# Designing a nanobody against the Acidocella PqqA binding protein

Target, the PqqA binding protein or one domain of it: MRVTGETVPRLRRGVRRQFDKARDTAVLMAPERVVVLDEIADAIVTACDGQRNIADIVALLAARYQAPVEEIDGDVREFLEGLAESALVTL

Starting nanobody, numbered sequentially rather than by antibody convention: QVQLVESGGGLVQSGDSLRLSCTASGRSFTLSTLGWYRQAPGKRRELVADIKPSGSTNYADSVKGRFTISRDNTKDTVYLQMNSLKPEDTAVYYCNARRAPRGTEYWGKGTQVTVSS

In silico complex, binder last:
Amino acid sequence: MRVTGETVPRLRRGVRRQFDKARDTAVLMAPERVVVLDEIADAIVTACDGQRNIADIVALLAARYQAPVEEIDGDVREFLEGLAESALVTL
Amino acid sequence: QVQLVESGGGLVQSGDSLRLSCTASGRSFTLSTLGWYRQAPGKRRELVADIKPSGSTNYADSVKGRFTISRDNTKDTVYLQMNSLKPEDTAVYYCNARRAPRGTEYWGKGTQVTVSS
């Protein structure tokens, strides 16, 4: 699956972001697994609202963290492609 | 190649201050959680402080109020200001950087801090 800036990522059905009190961190909950989210991963997941495309998410996070757009773009794509490989996100 | 290089360690007296620096190279660490760990002889390595990309900080109870972590993303550098040093703070201090999604961690070689009474 090829990902572009126009791609709109969505969490798959049954996958939800929530705060895990036992781990004191955000997680993605899926039917058979839990994925721990660090700060940047959580920011990416939170920005996946079903309406923002990858370019929108990158611009949002680059402004928020005052980081180079190309660095954010690389991190966003790598993370989302990894979630898609794990059937947690549709791209 | 990714490197973390610590500096600022040394021998000081109880009550003195030191400022540790750690400069990262080989990639940008703007999006990484940066931290300081320490290991005293015969003890396990323990977290001293970390600072998230947002600037949010976390401190070990033993250093709260005395140590301050900060970062300068334009220089890929993290700092540890250590005030009111005690002999118990004597350790090798290690810089750490980590980031999702795979939890890749990078460690420096460490810098010795020795606090005499």

All structures and outcomes here are model predictions, not laboratory measurements.

## CDR3 and the acidic residues

The binder's R99 forms salt bridges with target E71 and D75, and its A100 rests against target D38. Tighter or looser binding after R99Y and A100P?

Prediction: Looser. The model cannot place this mutant confidently, so no contacts explain the loss.

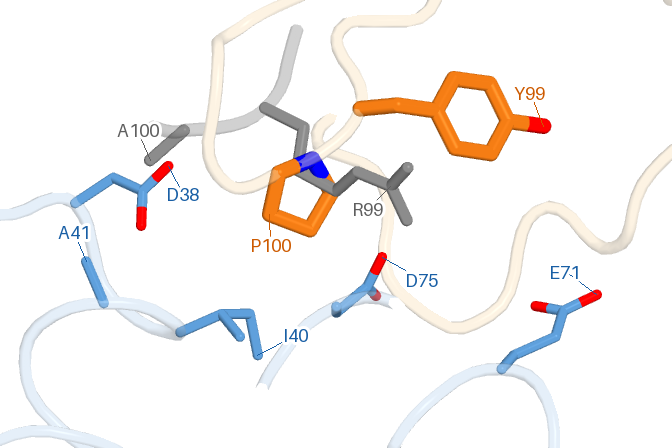
R99Y and A100P near target D38, E71 and D75, with old side chains gray, new ones orange and target residues blue. Throughout, dashed lines are the polar contacts of just the one model drawn; the text goes by what most predictions agree on, which may be fewer bonds.

What does R99Y with A100L do to affinity, starting from those same contacts?

Prediction: It lowers it, again with no reliable pose. The shared tyrosine, the replacements for alanine, or both could be responsible.

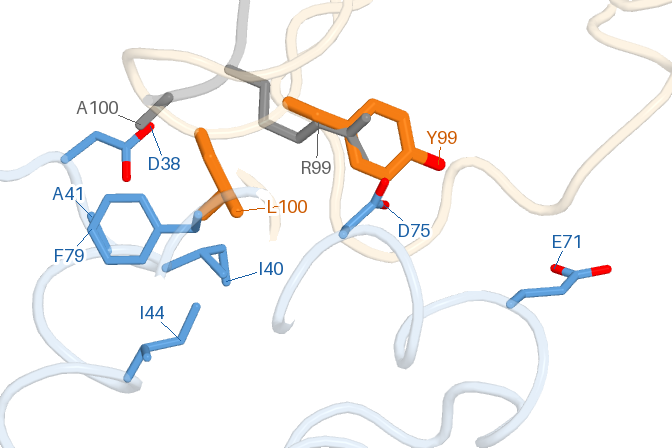
R99Y and A100L near target D38, I40, E71 and D75.

## The loops around target D38, E39 and I40

In CDR1, T30 touches target A67, while A100 still meets D38. Does the T30G, A100Q mutant retain less affinity than the parent?

Prediction: No, it holds far more and becomes the parent. G30 only grazes target Y65 and A67, but Q100 lies against D38 and I40 and hydrogen-bonds to the backbone of E39 and I40. Binder R27 gains a salt bridge to target D75. Glutamine's long, neutral amide plausibly suits exposed backbone, though glycine may also contribute.

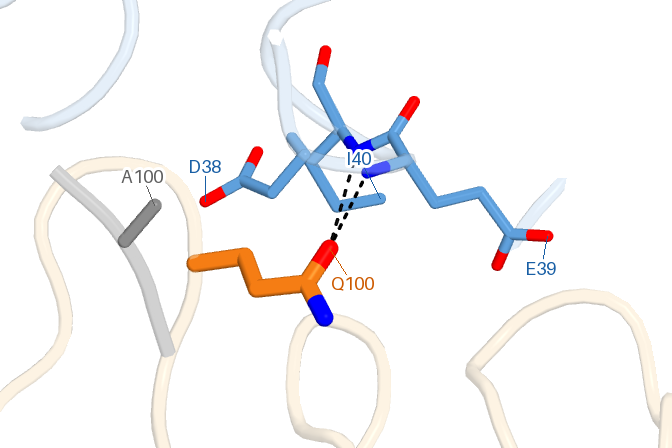
A100Q beside target D38, E39 and I40, with the old binder laid onto the new pose.

In CDR2, S54 hydrogen-bonds to target E39, and Q100 holds the backbone there. Tighter or looser after S54F and Q100R?

Prediction: Much looser, with no dependable pose. Phenylalanine's side chain cannot hydrogen-bond and arginine may not fit where glutamine does, so either edit could disrupt this anchor.

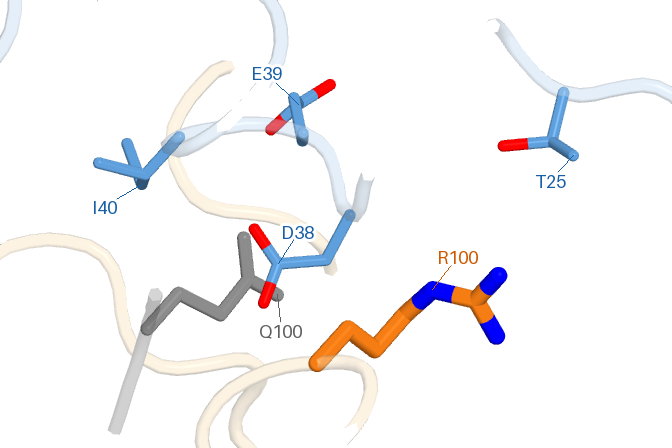
Q100R near target D38, E39 and I40, with the mutant laid onto the parent's pose.

CDR3's R98 brushes target D38, and P101 sits against target I40, A41, I44 and F79. What do R98L and P101D do to affinity?

Prediction: They lower it sharply, leaving the pose uncertain. Aspartate is the likelier culprit, since it brings negative charge to a hydrophobic patch flanked by acids.

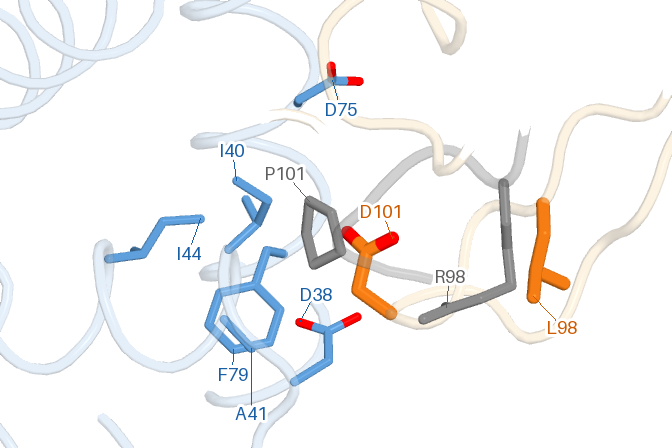
R98L and P101D near target D38, I40, I44 and F79.

CDR2's P53 touches target E39, I40 and Y65, S54 bonds to E39, and R99 pairs with E71 and D75. Does the P53I, S54T, R99I mutant retain less affinity?

Prediction: Yes, far less, and no convincing pose emerges. Adjacent branched side chains might distort CDR2, but the edits cannot be separated.

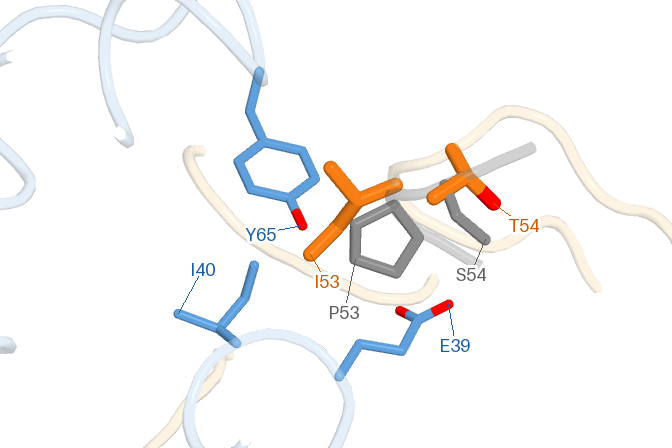
P53I and S54T beside target E39, I40 and Y65.

## CDR3 near target F79

The binder's P101 covers the patch of target I40, A41, I44 and F79. Tighter or looser after P101L alone?

Prediction: Tighter, and this mutant becomes the parent. L101 keeps those contacts, reaches target D75 and makes a backbone hydrogen bond to D38. Leucine probably fills the patch better, and unlike proline it has a backbone NH to donate.

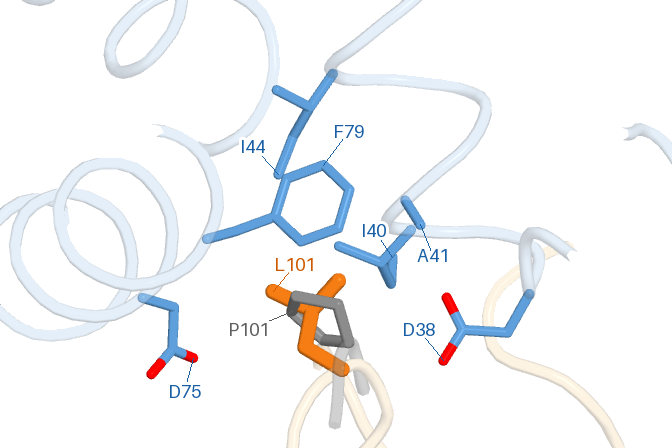
P101L among target D38, I40, A41, I44, D75 and F79.

L101 now occupies that patch, while CDR2's K52 touches target E39 and P53 meets I40 and Y65. What do K52R, P53G and L101F do to affinity?

Prediction: They cut it severely, with no trustworthy pose. Glycine may loosen CDR2, or phenylalanine may overfill the patch; no edit is tested alone.

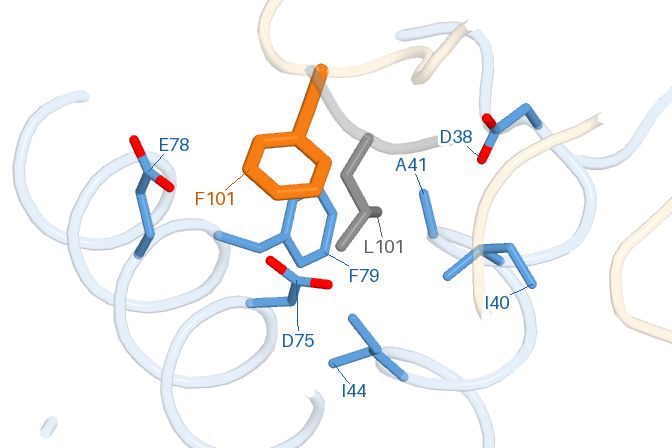
L101F near target I40, A41, I44 and F79.

The binder's F29 and R98 make no lasting target contact, and R102 forms salt bridges with target D75 and E78. Does the F29I, R98L, R102K mutant retain less affinity?

Prediction: No, it holds more, and all these edits carry forward. I29 and L98 stay off the target, and K102 pairs only with E78. Binder S28 and N73 pick up target A67 and Q66, respectively. The contacts do not clearly explain the gain, though tolerance of R98L strengthens the earlier suspicion of P101D.

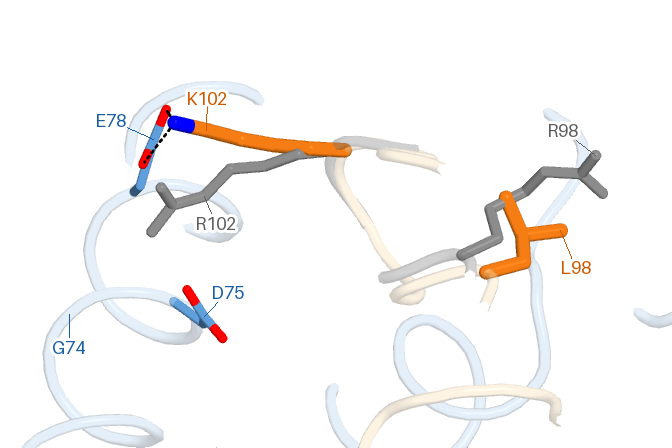
R98L and R102K with target G74, D75 and E78.

The binder's R99 still pairs with target E71 and D75. Tighter or looser after R99F?

Prediction: Neither, really, so the parent stays. F99 makes no steady contact. The lost salt bridges seem to add little here, perhaps because exposed charges are nearly as well satisfied by water.

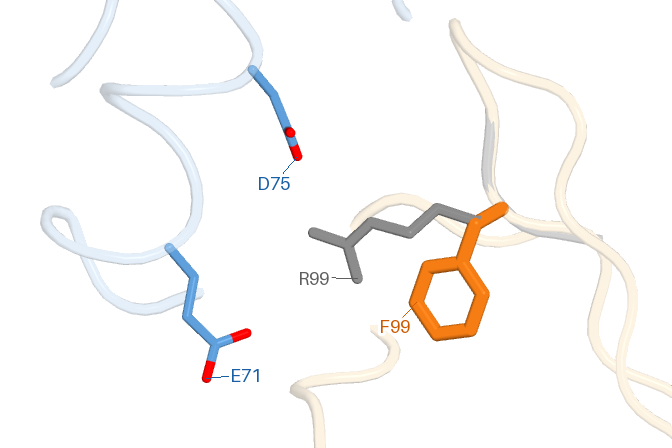
R99F near target E71 and D75.

## CDR1 and CDR2 around target Y65

CDR1's L31 nestles against target I40, Y65 and I72, and P53 against I40 and Y65. What do L31F and P53K do to affinity?

Prediction: They lower it greatly. F31 keeps leucine's partners and adds a backbone hydrogen bond to target D75, while K53 leaves the hydrophobic surface to pair with E71. Binder R27 loses its salt bridge, and binder D76 comes close to the like-charged target E71. This suggests an unfavorable shift of the whole nanobody.

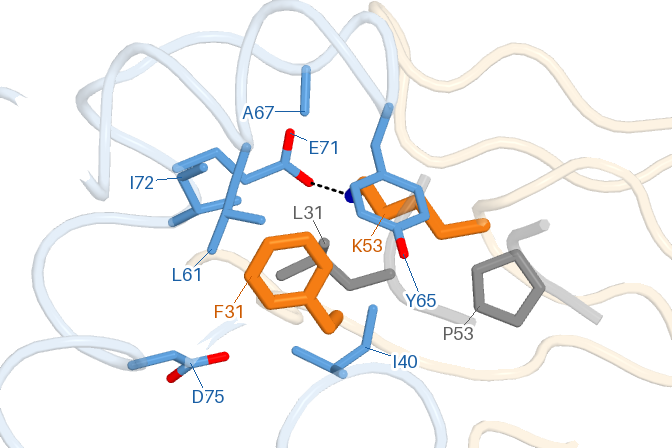
L31F and P53K near target I40, Y65, E71 and I72.

L31 and P53 share target I40 and Y65, and Q100 bonds to the backbone of target E39. Does the L31M, P53M, Q100M mutant retain less affinity?

Prediction: Yes, much less. M31 loses target Y65, and M100 loses the hydrogen bond. M53 keeps proline's contacts and adds a backbone bond to E39, which apparently cannot compensate.

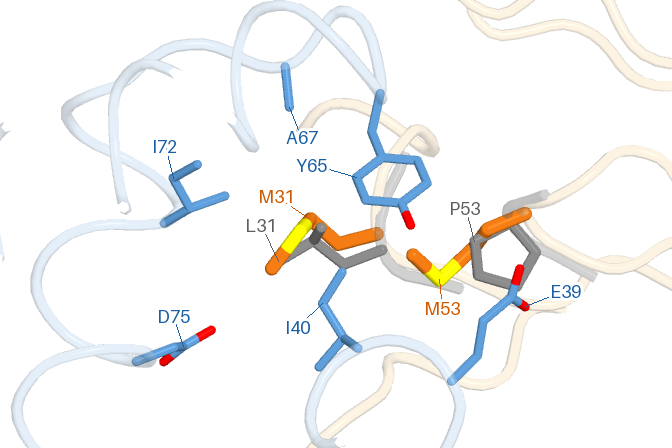
L31M and P53M near target E39, I40, Y65 and I72.

The parent still has L31 on target I40, Y65 and I72, and R99 paired with E71 and D75. Tighter or looser after L31F and R99F?

Prediction: Tighter, giving a new parent. F31 extends to target L61, D75 and V76, while F99 has no stable partner. Since R99F alone is neutral, the ring at 31 probably earns the gain by filling the pocket between target helices. That also points to P53K in the earlier L31F mutant's loss.

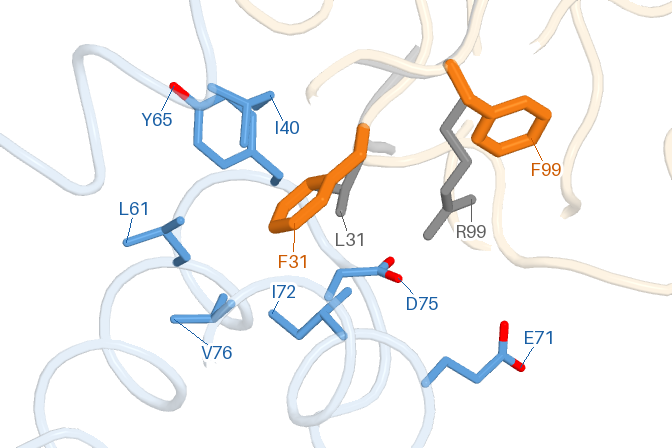
L31F and R99F with target I40, L61, Y65, E71, I72, D75 and V76.

The binder's S54 bonds to target E39 through both backbone and side chain. What does S54H do to affinity?

Prediction: Nothing meaningful, and serine stays. H54 preserves both bonds and leans on E39, so hydrogen bonding may matter more here than size.

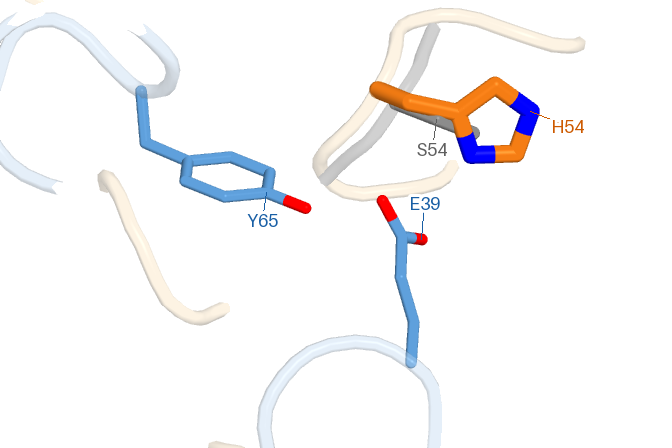
S54H beside target E39 and Y65.

## CDR1 and CDR3 across the interface

CDR1's S28 makes a backbone hydrogen bond to target E71, G30 skims Y65 and A67, and L101 fills the F79 patch. Does the S28G, G30Y, L101N mutant retain less affinity?

Prediction: Yes, far less, with no settled pose. Tyrosine may crowd CDR1, and polar asparagine probably suits the hydrophobic patch poorly.

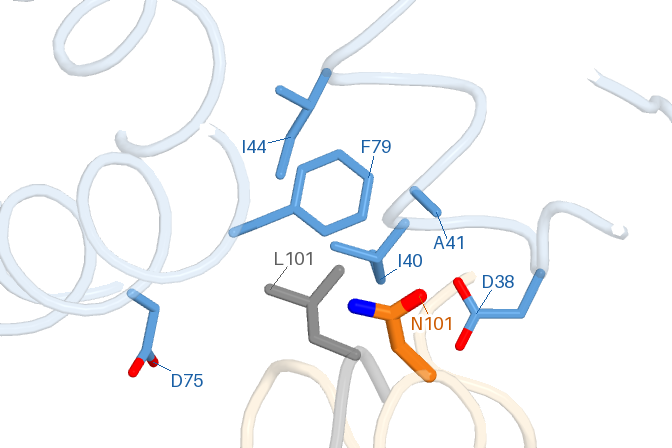
L101N near target I40, A41, I44 and F79.

The binder's Q100 touches target D38, E39 and I40, bonding to the backbone of the latter two. Tighter or looser after Q100H?

Prediction: About the same, so glutamine stays. H100 still touches D38 and I40 but hydrogen-bonds to D38 instead, apparently an even trade.

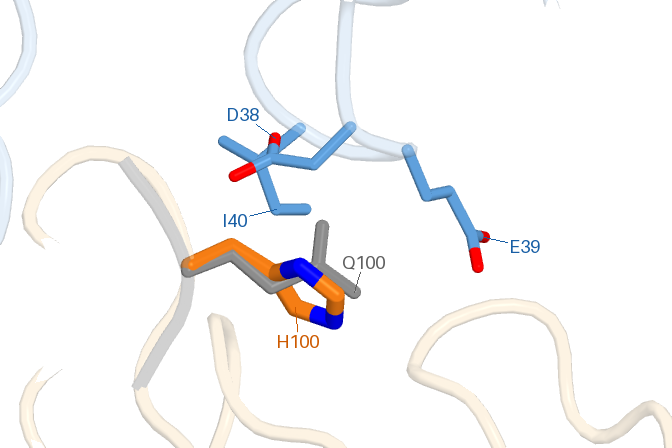
Q100H beside target D38, E39 and I40.

## What the target wants

The best design carries F29I, T30G, L31F, R98L, R99F, A100Q, P101L and R102K. It has a confidently modelled interface and is predicted to bind far better than the start.

Final sequence: QVQLVESGGGLVQSGDSLRLSCTASGRSIGFSTLGWYRQAPGKRRELVADIKPSGSTNYADSVKGRFTISRDNTKDTVYLQMNSLKPEDTAVYYCNALFQLKGTEYWGKGTQVTVSS

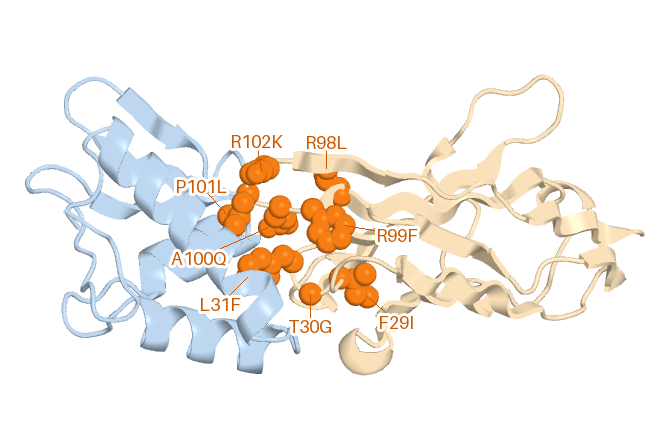
The final complex, with the target pale blue, the binder pale orange and changed side chains as orange spheres.

The predictions favor hydrophobic anchors on either side of target I40: phenylalanine at binder position 31, reaching L61, Y65, I72 and V76, and leucine at 101, covering A41, I44 and F79. Around target D38 and E39, they favor hydrogen-bonding side chains, with glutamine or histidine at binder position 100 and serine or histidine at 54.

Binder R27 and K102 pair with target D75 and E78, yet positive charge is not needed everywhere on this acidic surface, as position 99 shows. The predictions argue for keeping binder P53 and a small residue at 30, and against polar or acidic residues at 101, although the evidence for these points comes from combined edits.